The target is a bacterial VapC family toxin from a type II toxin-antitoxin system, and the starting design is a 79-residue minibinder. All structures and binding effects here are inferred by computation, not observed.

Target sequence: MNVLLDTHVLLWTLADSRKLSPAAVRVYQNPGNVIYVSAASFWEIGIKISLGKLSLHTANWTGELGKELELNGIRWLPIELAHCALVATLPFHHRDPFDRLLVAQALHEGMALMTADAALAAYEIKVVW

Starting design: MRKLPEPVLAIESGGKRYFVSAAVYNEDGKIYYGIAYGVSSDDPDDEDLSAMLLIFTDEEEFEEALEEAKEAVREAARR

The binder's N-terminal loop lies against target residues including T13, Y28 and N72. Its sheet covers target A15 and the helix bearing K67, E68 and L71, while its fourth strand pairs with the backbone of target S55 and H57. Each variant is built from and compared with the parent, the best design so far.

Is the variant with L4T, S21R, E27N and A36R worth pursuing for binding?

Result: No, it is predicted to bind worse. In the binder's N-terminal loop, the smaller T4 loses leucine's packing against target T13, L20, V25 and Q29. Binder R21 trades a hydrogen bond to target A15 for one to S17, and N27 gives up a salt bridge to target K67. These losses may outweigh binder R36's new salt bridge to target E68.

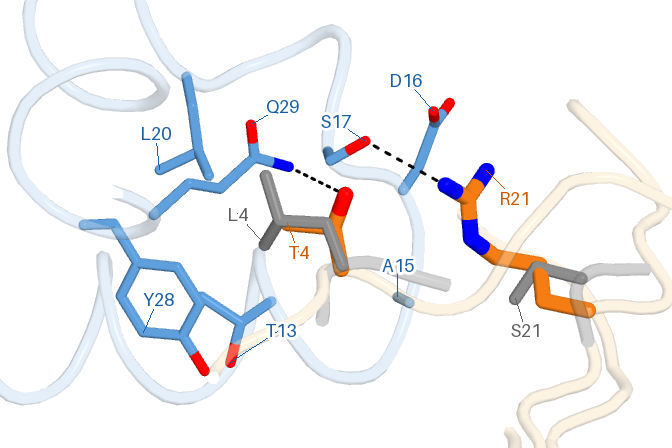
L4T and S21R near target A15, S17 and Y28, with old side chains gray, new ones orange and target residues blue. Throughout, dashed lines are the polar contacts of just the one model drawn; only those that persist from model to model count as bonds in the text.

Were the binder to carry F19Y, E27A, L54I and I55V, how would it fare?

Result: Likely on par with the parent, which stays. Binder Y19 still rests on target A15, and V55 on target K67 and E68, while position 54 remains peripheral. Binder A27 loses the salt bridge to target K67, so that pairing looks dispensable, at least in this combination.

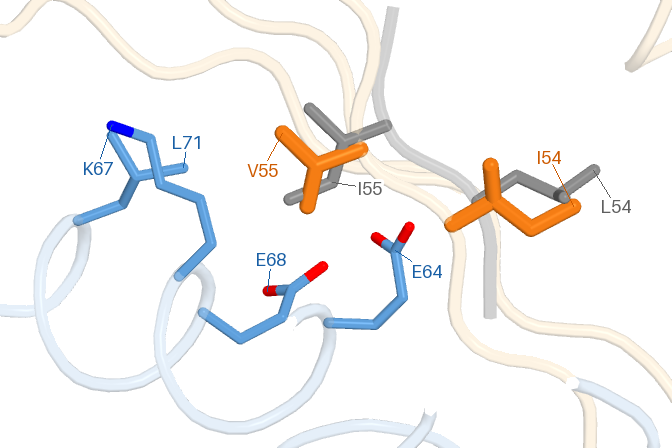
I55V and L54I beside target E64, K67 and E68.

Could E47M, L49E and I55K weaken the interaction?

Result: Yes, they likely weaken it, and the model cannot place this variant reliably. In the parent, binder E47 pairs with target K48, L49 packs against target L11 and L54, and I55 lies along target E64, K67 and E68. Putting charges at those nonpolar fourth-strand positions may be costly, but no new contacts can be read.

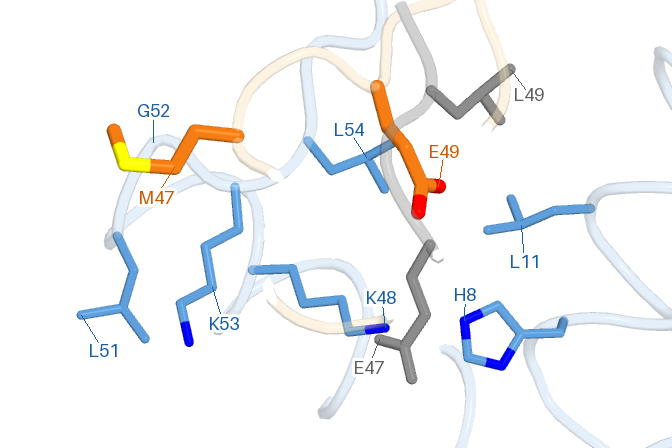
L49E and E47M near target H8, L11, K48 and L54.

Do P5M and A36F compromise recognition of the target?

Result: No, predicted recognition improves, and this variant becomes the parent. On the third strand, binder F36 reaches target L14 and L56 as well as A15, which alanine already touched. Binder M5 gains a backbone hydrogen bond with target T13, plausibly because methionine has the amide hydrogen that proline lacks. Either replacement or both could be responsible.

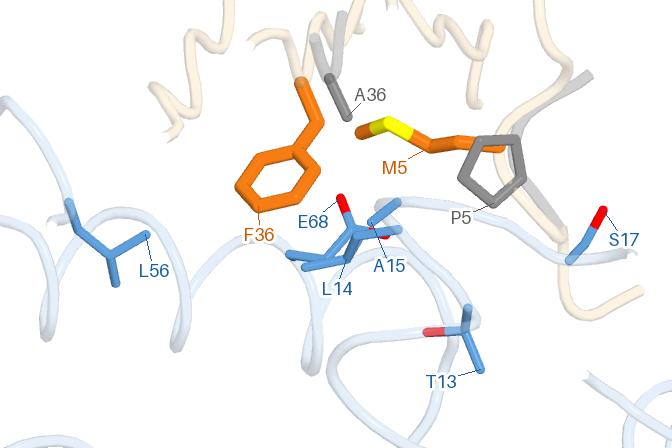
P5M and A36F with target T13, L14, A15 and L56.

Is the variant with F19M and Y32R worth pursuing?

Result: No, it is predicted to bind far worse. Binder M19 only grazes target A15, where the phenyl ring sat. On the third strand, binder R32 keeps target L71 but loses tyrosine's hydrogen bond and packing with target K67, whose positive charge may repel arginine.

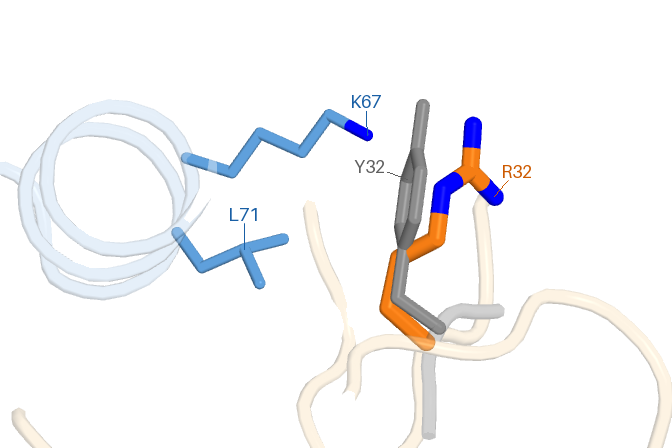
Y32R beside target K67 and L71.

How would a binder carrying K3W, M5F and L53F fare?

Result: Likely far worse than the parent. The contacts do not explain why: binder W3 keeps its backbone bonds to target Y28 and N72, and F5 and F53 both add packing on target E68. Binder E27 does lose its salt bridge to target K67, but that was tolerated earlier.

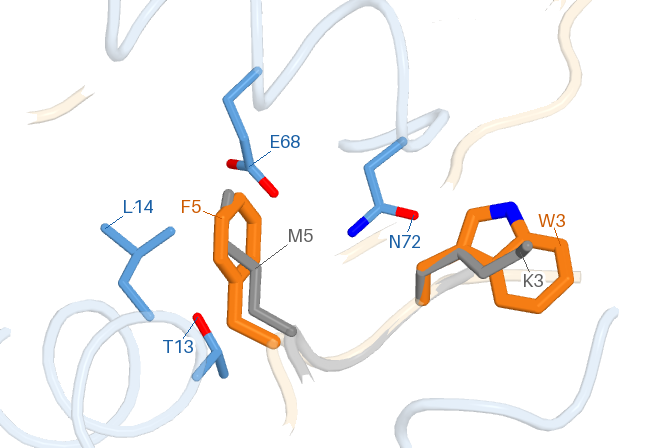
M5F and K3W near target T13, L14, E68 and N72.

Could A10I, K30E, S40Y and D48L weaken the interaction?

Result: Unlikely; they should strengthen it, and all are carried into the new parent. Binder Y40 packs on target W12 and A15, where the parent's serine had no lasting contact. In the following loop, binder L48 meets target L11 and L54, which aspartate did not. Covering these nonpolar surfaces probably helps, since binder I10 only brushes the target and E30 makes no stable contact.

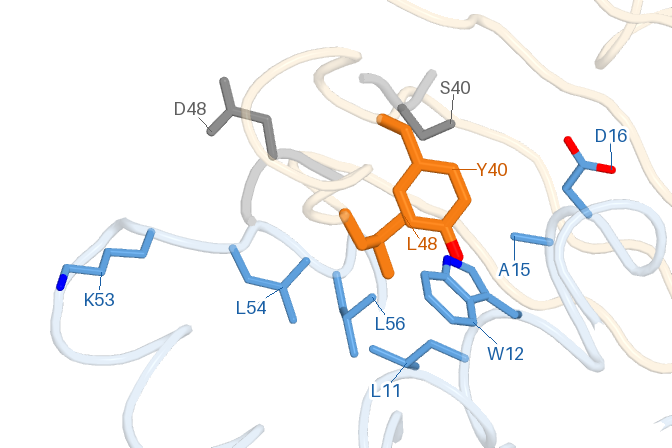
D48L and S40Y with target L11, W12, A15 and L54.

Do P7E and Y32M compromise recognition?

Result: Yes, predicted recognition suffers. On the first strand, binder E7 hydrogen-bonds to target S17, but it loses proline's packing on target R18 and brings a negative charge near target D16. Binder M32 still touches target K67 and L71, though perhaps less snugly than a ring.

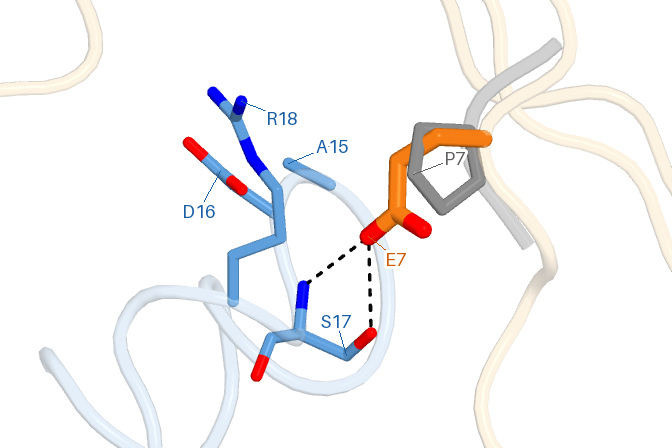
P7E beside target D16, S17 and R18.

Is the variant with Y25F, E27F and A51L worth pursuing?

Result: No, it is predicted to bind far worse, with no dependable placement on the target. Binder F25 lacks the hydroxyl that bonded to target E68, and F27 cannot form a salt bridge with target K67. Binder L51 adds bulk where the fourth strand pairs with target S55 and H57. Which matters most is unresolved.

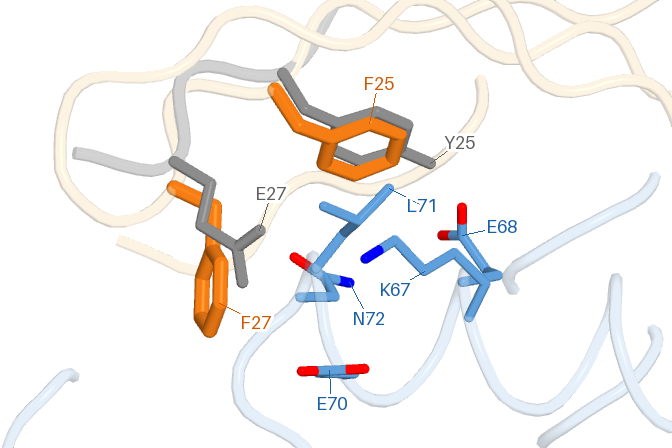
Y25F and E27F near target K67, E68 and L71.

Were the binder to carry I10E, R17K, D45S and A51S, how would it fare?

Result: Likely far worse than the parent. Binder E10 gains a salt bridge to target R18 but sits near the like-charged target D16, and binder Y40 slips off target W12. Binder K17 remains near target K19, S45 stays clear, and S51 preserves the strand pairing. These shifts scarcely explain so large a drop.

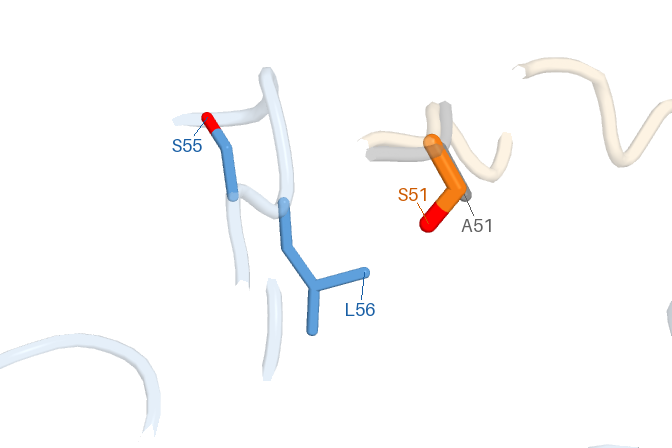
A51S beside target S55 and L56.

Could R2K, K3R, E6N and L53M weaken the interaction?

Result: Yes, they likely weaken it greatly. Binder R2 hydrogen-bonds to the backbone of target Y28, N30 and N33 and packs on Y28, I35 and N72, whereas K2 merely grazes target N72. Lysine keeps the charge but lacks the branched guanidinium group, which may be what this site needs. Binder position 3 also loses its backbone bonds, N6 makes no lasting contact, and M53 leaves target E68.

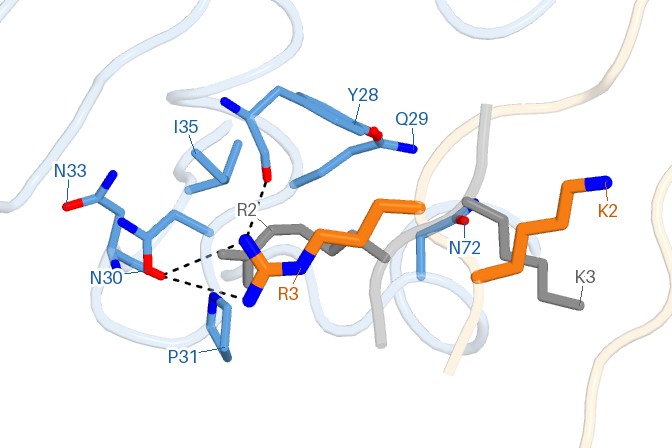
R2K and K3R near target Y28, N30, N33 and N72.

Do R2S, M5L and D45E compromise recognition?

Result: Yes, predicted recognition falls sharply. Binder S2 touches target Y28 and bonds to the backbone of N72, but arginine's network is gone, again a plausible cause. Binder L5 keeps methionine's contacts and E45 only skims the target, while binder Y40 shifts from target W12 and A15 to D16.

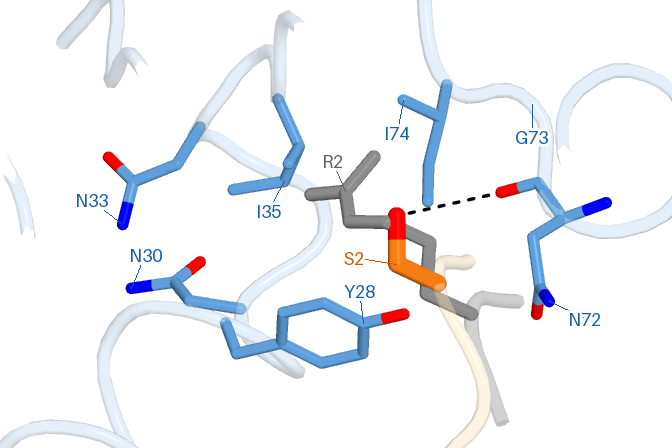
R2S with target Y28, N30, N33 and N72.

Is the variant with F36Y, D46S and M52V worth pursuing?

Result: No, it is predicted to bind worse. Binder Y36 still packs on target L14 and A15, although a hydroxyl may suit that nonpolar patch poorly. In the loop, binder S46 turns a salt bridge with target K19 into a hydrogen bond, and V52 stays against target H57. No single cause stands out.

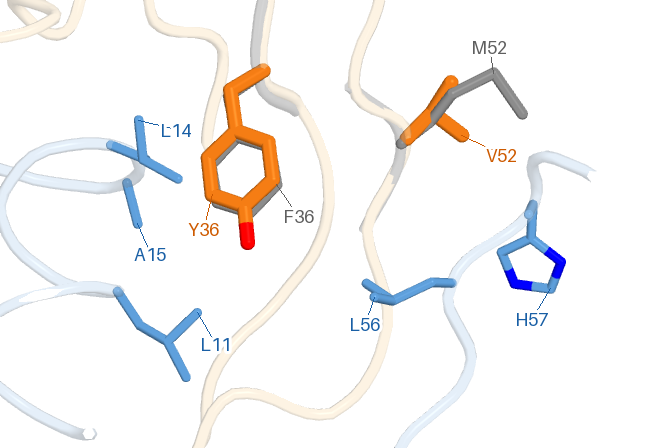
F36Y and M52V near target L14, A15 and H57.

How would a binder carrying Y32F, L49M and L53R fare?

Result: Likely far worse than the parent. Binder R53 forms salt bridges with target E64 and E68 but loses leucine's packing on target L65, and binder A51 loses its backbone bond to target H57. Binder F32 leaves target K67, while M49 retains its strand pairing. The new charge pairs apparently cannot make up for these losses.

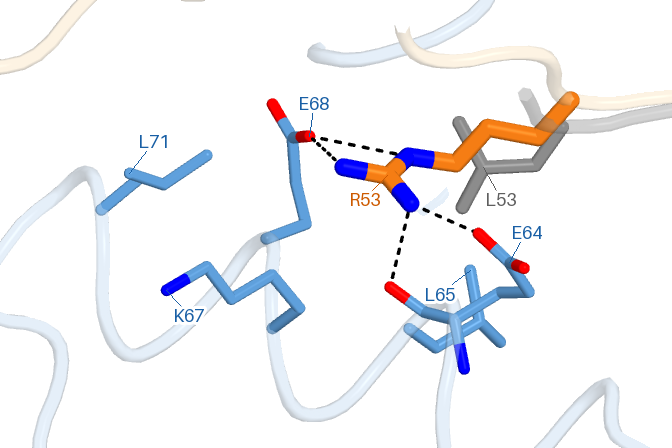
L53R beside target E64, L65 and E68.

Could I10A, F36A and Y40S weaken the interaction?

Result: Yes, they likely weaken it. All restore starting residues. Binder A36 no longer reaches target L14, S40 loses target W12 and A15, and A10 gives up a marginal contact. This supports the value of the third strand's aromatic rings without separating their contributions.

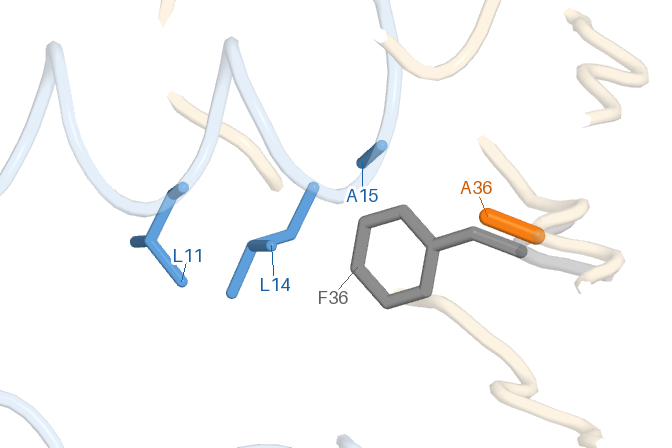
F36A near target L11, L14 and A15.

Do K3R, G34S and M52A compromise recognition?

Result: No, predicted recognition improves, and this variant becomes the parent. On the third strand, binder S34 hydrogen-bonds to target E68, which glycine hardly touched, a plausible source of the gain. Binder R3 keeps lysine's backbone bonds to target Y28 and N72, suggesting that their earlier loss alongside R2K was not due to K3R alone. Binder A52 gives up most contact with target H57.

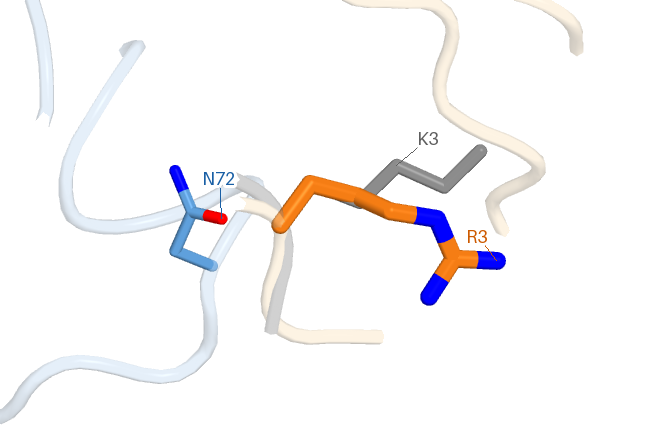
K3R beside target N72.

Is the variant with Y40M, D42T and E47D worth pursuing?

Result: No, it is predicted to bind worse. Binder M40 loses the ring's packing on target W12 and only brushes A15, much as serine failed to cover this surface. The shorter binder D47 exchanges a salt bridge with target K48 for a hydrogen bond to H8, and position 42 stays out of contact.

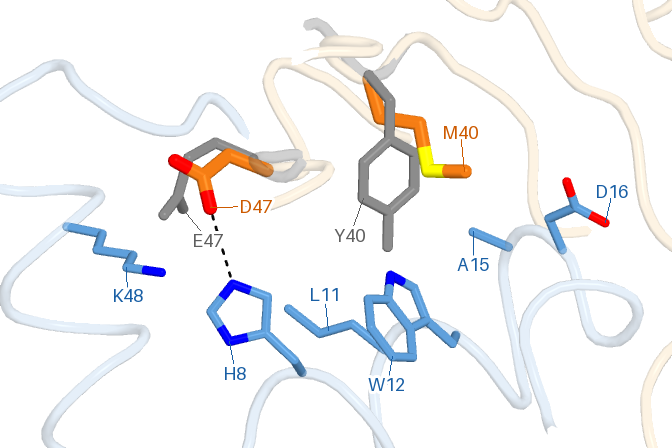
Y40M and E47D near target H8, W12, A15 and K48.

Were the binder to carry R2Q, Y25E and E47D, how would it fare?

Result: Likely far worse than the parent. Binder Q2 loses arginine's network, retaining only a light touch on target N72. On the second strand, binder E25 loses tyrosine's hydrogen bonds to target E68 and N72 and sets a negative charge beside E68. Binder D47 again trades target K48 for H8.

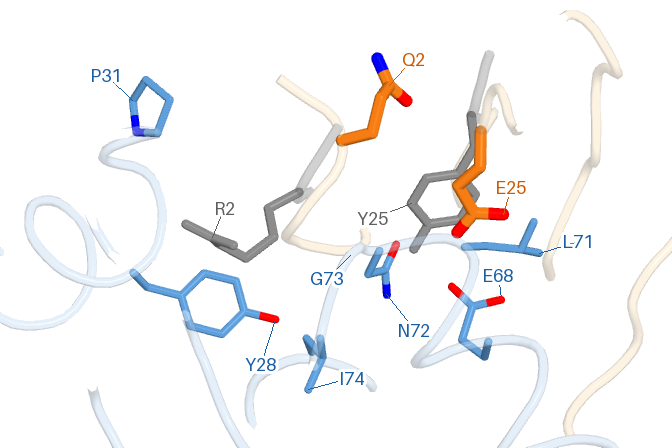
R2Q and Y25E near target Y28, E68, L71 and N72.

The best design overall carries K3R, P5M, A10I, K30E, G34S, A36F, S40Y, D48L and M52A. It is predicted to bind far better than the start, with a confidently modelled interface.

Final design: MRRLMEPVLIIESGGKRYFVSAAVYNEDGEIYYSIFYGVYSDDPDDELLSAALLIFTDEEEFEEALEEAKEAVREAARR

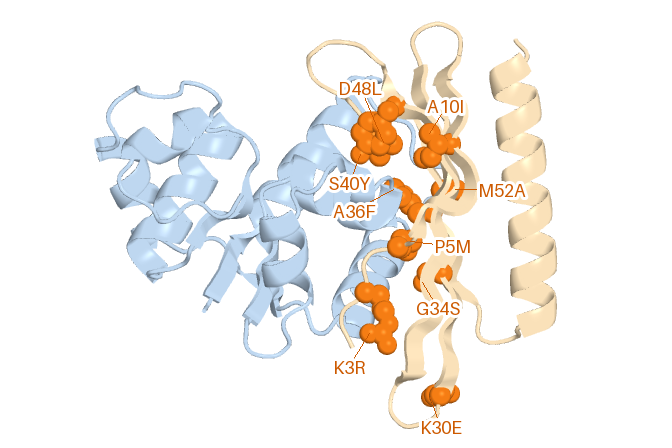
The final complex, with the target pale blue, the binder pale orange and side chains that differ from the start as orange spheres.

What does this target want from a binder? Replacements were always tested in groups, so individual preferences remain inferences. The predictions favor arginine at binder position 2, bonding to the backbone of target Y28, N30 and N33, followed by L4 and M5 for nonpolar packing. They favor aromatic binder residues F36 and Y40 over target L14, A15 and W12, and binder L48 against target L11 and L54. Along the target helix from E64 to N72, they favor tyrosines at binder 25 and 32, a small hydrogen-bond donor at 34 and leucine at 53. Binder L49 and A51 supply backbone pairing with target S55 and H57.

The predictions argue against replacing binder R2, even with lysine, shrinking the rings at 36 and 40, or placing acidic side chains next to target D16 or E68. They also disfavor charges at the fourth strand's nonpolar positions, even where a new salt bridge forms.